Student: The target is a diguanylate cyclase from Candidatus Atribacteria bacterium HGW-Atribacteria-1, possibly just one domain. Its site mixes greasy strands with loops bearing prolines, aromatic rings and acids. How can a helical minibinder cover the nonpolar surface while satisfying the polar groups around it?

The target: MLYLDVDKFKEINDTYGHKEGDRVLKEVAHLFKSTLREIDIICRIGGDEFLLIFPESSLNDVPLIRERLSKNLEKLSQSLNKPYKISFSIGLSVYDPFNPQPVEKLIHLADQRMYEDKNKKDEKHRKE

The starting binder: SRALYRHLMALRIALAAVSDPEQIEELERKMRRMAREFSPEDREEFIRLMRRRVRGARERRVLERVVRVIRRVPQ

Backbone model:
């Protein structure tokens, strides 16, 4: 599964208003629906957080899924033609049947990795 | 089968995550589609395994809606 957070979503709301923020979330949801298979599950956890669940995919499929998301996000950004860029912080967790873990642990691990990805971006941005 | 077990884990994760009625309705549609790929015997095994593993009252209520959907899929 992939746990995702829309980067700088609070900044979008603060700069362009909550109506624009809501539009961004609707566009992101449509992007997931158009990118993923019908069997894949899309959950909105809260404000700007999403959980993507892939019951018929394996670890080897993850690079292709991420590439498709990235390409479709670029298309979305171009078509929106806004002064801001939409991007994600992403955390991965994979269920291993040979080392089973509780569902809550898998969600927590993906969430933690998503925050690590977010922190790397924030740290890199400040140093530039 | 492996496919059955992967969907079992996916639904368990989804039940922990979904909260609003629209997400639940979407989950029901996805489970209806999933059920078409399984034999009636595999559908009942899936239901049995899910009922053993889902413990929260809210998650259980959503599960029973999903069970109704799975059982209505033509054989």
């Amino acid at each position: 599964m992939l746990y995702l957070d829309v980067d700088k979503f609070k900044e979008i709301n603060d700069t362009y208003g909550h109506k624009e923020g809501d539009r961004v979330l609707k566009e992101v949801a449509h992007l997931f629906k158009s990118t993923l298979r019908e069997i894949d599950i899309i959950c909105r956890i809260g404000g700007d957080e999403f959980l993507l669940i892939f019951p018929e995919s394996s670890l080897n499929d993850v690079p292709l899924i991420r590439e498709r998301l990235s390409k479709n996000l670029e298309k979305l950004s171009q078509s929106l033609n806004k002064p801001y860029k939409i991007s994600f912080s992403i955390g991965l967790s994979v269920y291993d049947p040979f080392n089973p873990q509780p569902v809550e642990k898998l969600i927590h691990l993906a969430d933690q990795r998503m925050y690590e990805d977010k922190n790397k971006k924030d740290e890199k941005h400040r140093k530039e | 089968s492996r496919a059955l077990y992967r969907h079992l884990m996916a639904l368990r994760i989804a039940l922990a995550a979904v909260s609003d009625p629209e997400q639940i309705e979407e989950l029901e549609r996805k489970m209806r589609r999933m059920a078409r790929e399984f034999s009636p015997e595999d559908r009942e095994e899936f239901i049995r395994l899910m009922r053993r593993r889902v413990r929260g009252a809210r998650e259980r209520r959503v599960l029973e809606r999903v069970v109704r959907v799975i059982r209505r899929v033509p054989q």

Tutor: Every structure here, and every verdict of tighter, weaker or unchanged binding, comes from computation rather than measurement. Each candidate carries binder mutations and is compared with the template, the best design so far.

Student: What does H7->L/K30->A do?

Tutor: It is expected to hurt greatly, and no reliable pose emerges. In the template, H7 touches target I39 and P55 and hydrogen-bonds to E56, while K30 bonds to the backbone of target E38 and D40. Neither replacement can make those bonds, but the blame cannot be divided.

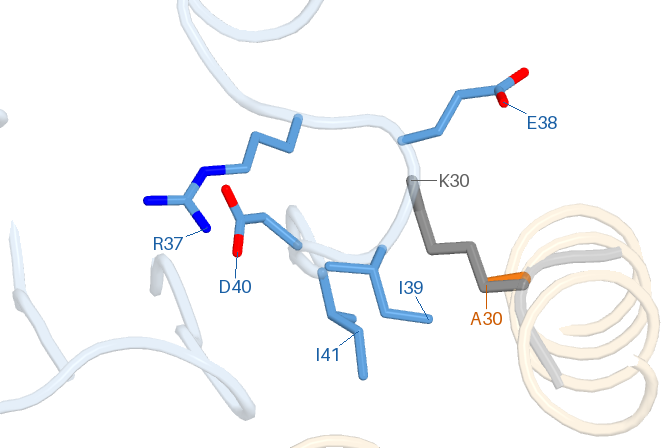
K30->A, laid onto the earlier pose near target E38, D40 and I41, with the old side chain gray, the new orange and the target blue. In every panel, a dashed line is a polar contact in that particular model; the text goes by what most predictions agree on, which may be fewer bonds.

Student: And H7->A alone?

Tutor: Weaker binding is predicted, again with an uncertain pose. A methyl group probably cannot replace the ring's contact with target I39 and P55, or its bond to E56.

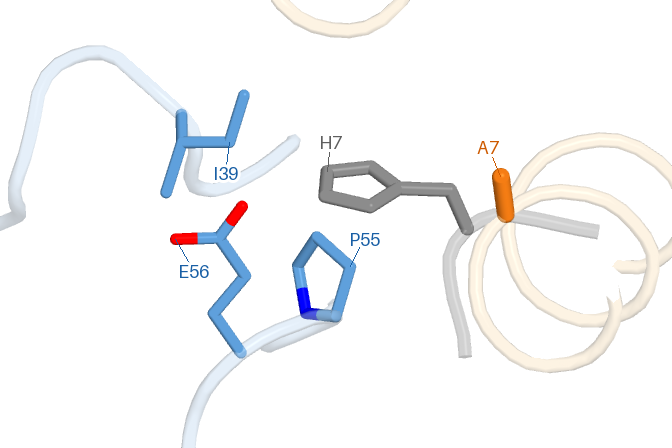
H7->A beside target I39, P55 and E56.

Student: What about R12->L?

Tutor: That is expected to help, and becomes the template. Arginine rests against target V103, yet leucine finds no lasting partner. Contacts shift elsewhere, with binder L11 reaching target I41 and binder R53 reaching P100, so the benefit may be indirect.

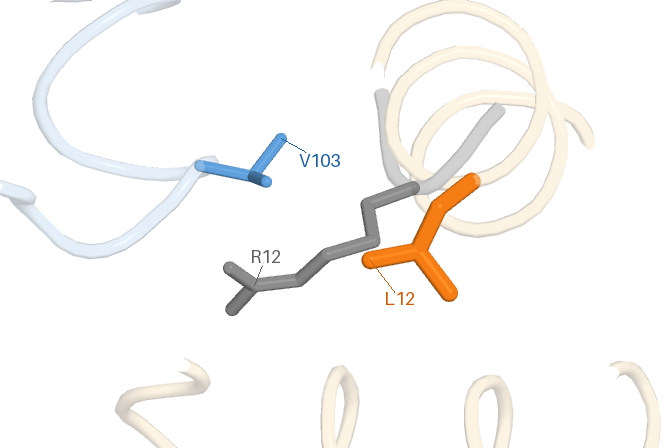
R12->L with target V103.

Student: How does M9->H/M34->H fare?

Tutor: The pair is predicted to bind more tightly and is carried forward. Position 9, in the first helix, trades target Y95 for P97, a plausible partner for a flat ring. Position 34 has no stable contact before or after, though neither mutation can be credited separately.

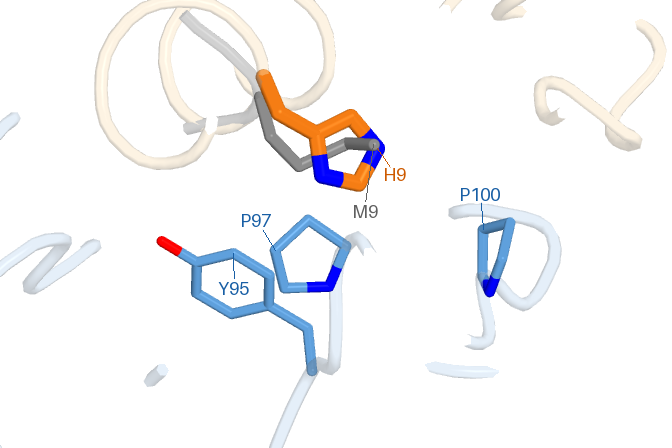
M9->H near target Y95, P97 and P100.

Student: Suppose we make H7->Y/L63->K.

Tutor: Predicted binding weakens. Tyrosine retains histidine's contacts with target I39 and P55 and adds I41, while position 63 stays off the interface. These contacts don't explain the loss, and either mutation could be responsible.

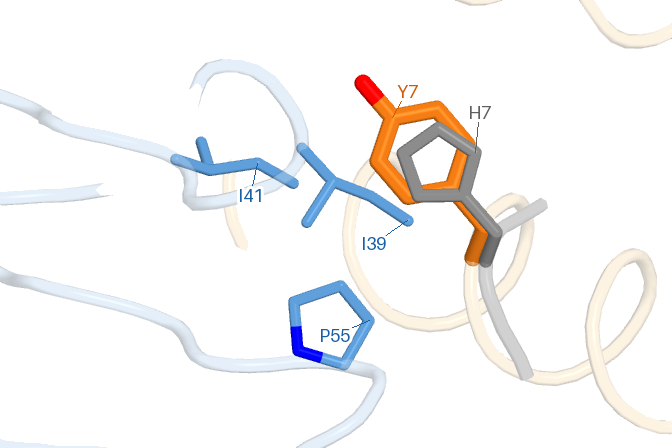
H7->Y beside target I39, I41 and P55.

Student: What happens with I13->D?

Tutor: It is expected to hurt badly. Isoleucine nestles among target I53, Y95 and V103, whereas aspartate keeps only V103. Stripping water from a carboxylate in such greasy surroundings is probably costly.

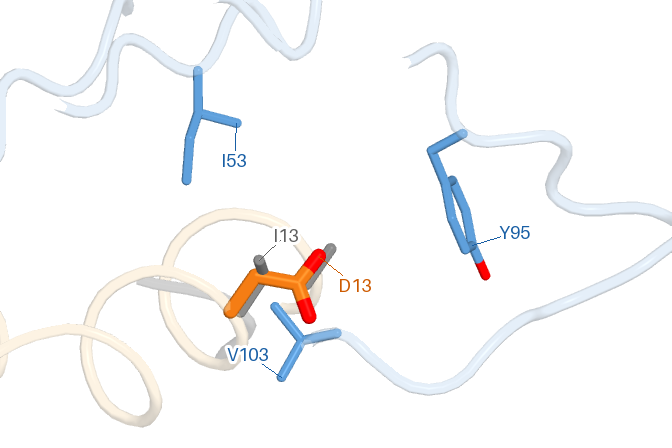
I13->D among target I53, Y95 and V103.

Student: And R6->K/A10->Q?

Tutor: This candidate is predicted to bind far more weakly. R6 bonds to the backbone of target P55 and lies against P97; lysine merely grazes P55. Glutamine adds target I53 to alanine's P55 contact, but binder I13 loses I53. Crowding, the lost bond or both may be at fault.

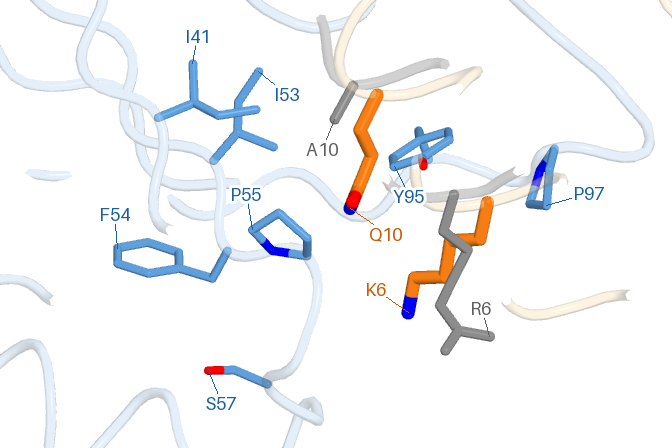
R6->K/A10->Q near target I53, P55, Y95 and P97.

Student: What of V18->N/E59->R?

Tutor: A large loss of binding is predicted, with no trustworthy pose. In the template, loop residue V18 touches target C43, and E59, in the fourth helix, bonds to the backbone of target V103. Making one polar and reversing the other's charge could disturb either contact.

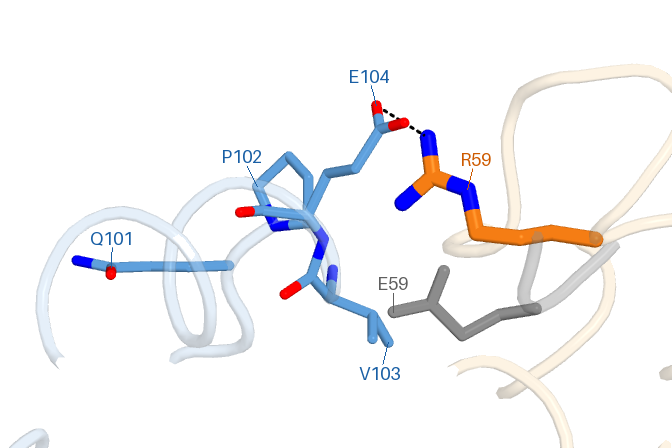
E59->R near target P102, V103 and E104.

Student: How about Y5->I?

Tutor: It is expected to help, giving a new template. Tyrosine touches target P97 and F98, and isoleucine only P97, but binder H9 gains target Y95. Perhaps the smaller side chain lets the first helix settle better.

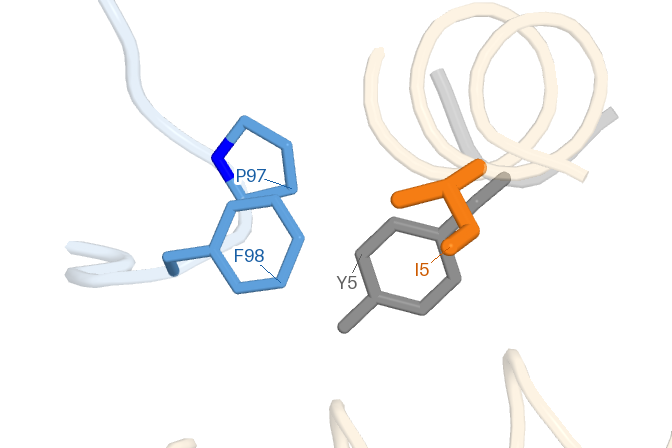
Y5->I beside target P97 and F98.

Student: And A17->V?

Tutor: Tighter binding is predicted, so valine joins the template. Alanine only brushes target I45, L51 and V103; valine sits against C43, I45 and V103, apparently filling spare nonpolar space. Binder I5 also reaches target F98, and the backbone of binder R6 bonds to target Y95.

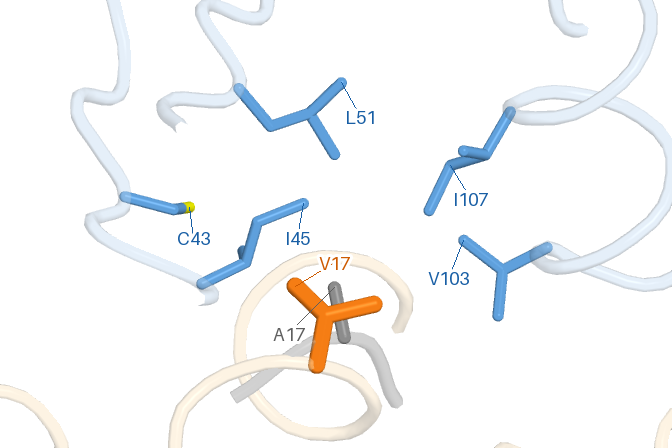
A17->V among target C43, I45, L51, V103 and I107.

Student: What does E26->Y/L63->K give?

Tutor: It is expected to hurt severely. Neither position holds onto the target before or after, so any effect seems indirect. Binder R6 and A10 both lose target Y95.

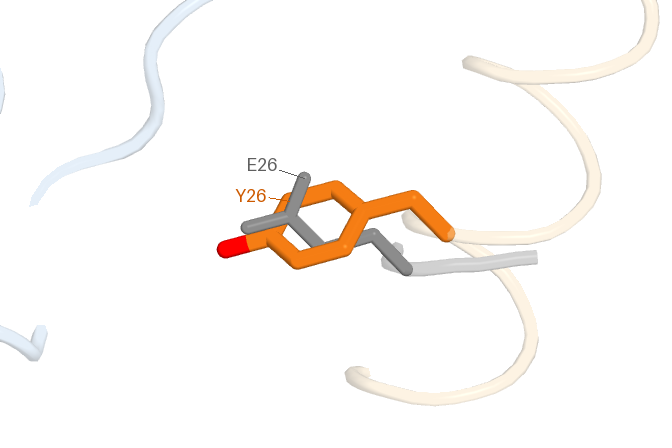
E26->Y, with no target residue near enough to draw.

Student: What if we take E26->Y by itself?

Tutor: Predicted binding is essentially unchanged, and the template stays. Neither side chain at this second-helix position engages the target steadily, which may explain the tolerance.

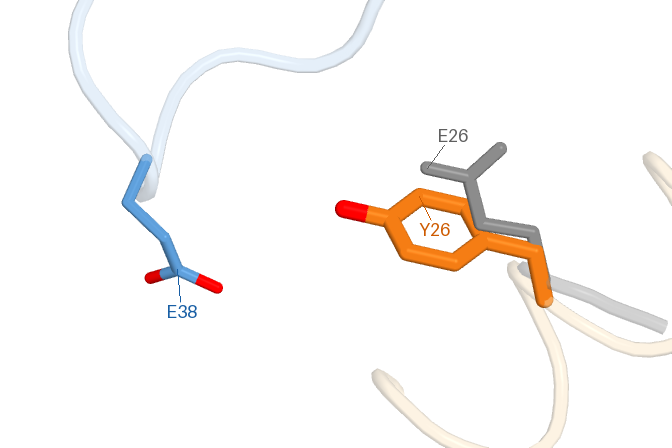
E26->Y with target E38.

Student: And L63->K by itself?

Tutor: That is expected to hurt, though less than the pair. Neither residue has a lasting target contact, yet binder I5 loses target P97 and R6 loses its bond to Y95. Leucine may support the binder's own fold from the fourth helix.

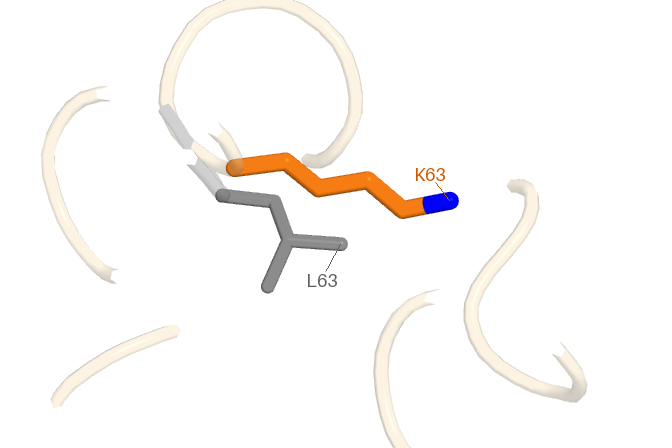
L63->K, with no target residue near enough to draw.

Student: What about E59->F?

Tutor: Much weaker binding is predicted. Glutamate touches target P102 and V103 and bonds to the V103 backbone, despite the like charge of E104 nearby. Phenylalanine touches V103 and E104 but cannot form that bond.

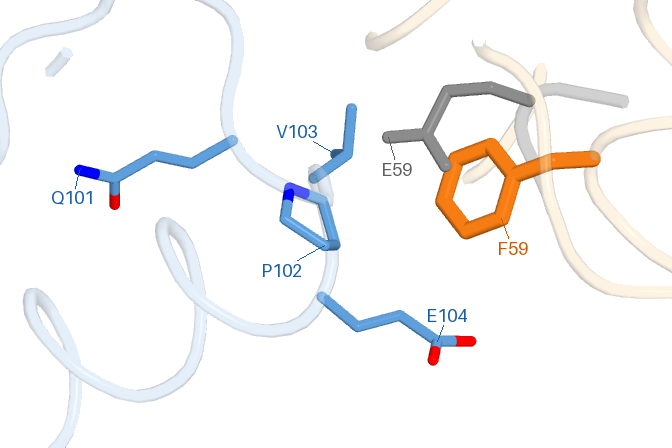
E59->F near target P102, V103 and E104.

Student: How does E59->Q compare?

Tutor: It too is expected to hurt greatly. Glutamine has a similar shape but keeps only contact with target V103, losing P102 and the hydrogen bond. A carboxylate probably suits the exposed backbone NH where that target helix begins, which would fit all the replacements here.

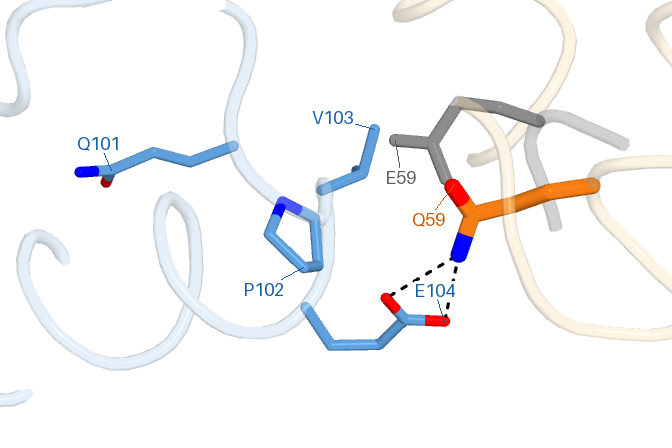
E59->Q near target P102, V103 and E104.

Student: And L49->A?

Tutor: The candidate is predicted to bind more weakly. From the third helix, leucine reaches target F98, and alanine falls short. Binder I5, R6 and A10 also lose contacts, so leucine may help brace the binder against that target loop.

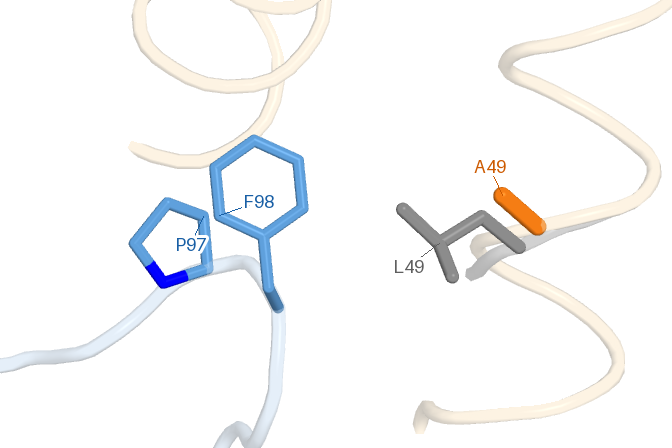
L49->A near target P97 and F98.

Student: Which design comes out best?

Tutor: The template carrying Y5->I/M9->H/R12->L/A17->V/M34->H. It is predicted to bind far more tightly than the start, with a confidently modelled interface.

Its sequence: SRALIRHLHALLIALAVVSDPEQIEELERKMRRHAREFSPEDREEFIRLMRRRVRGARERRVLERVVRVIRRVPQ

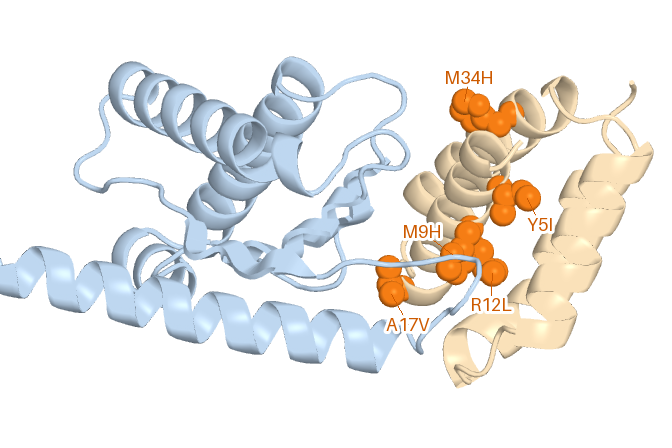
The whole final complex, target pale blue and binder pale orange, with side chains that differ from the start as orange spheres.

Student: So what does this target want from a binder?

Tutor: The predictions favor a nonpolar center, with binder I13 against target I53, Y95 and V103, and binder V17 against C43 and I45. At target P97 and F98, they favor aliphatic side chains such as binder I5 and L49. Around the edge, they favor histidine at binder position 7, beside target I39 and P55, and glutamate at 59, bonding to the V103 backbone. Binder R6, H9, A10, V18 and K30 also make contacts, but the evidence for each comes only from paired mutations.

The predictions argue against a charge at 13, alanine at 7 or 49, and giving up the carboxylate at 59. Positions away from the interface need care too, since they favor leucine over lysine at both 12 and 63 only in part: leucine is preferred to arginine at 12, and to lysine at 63.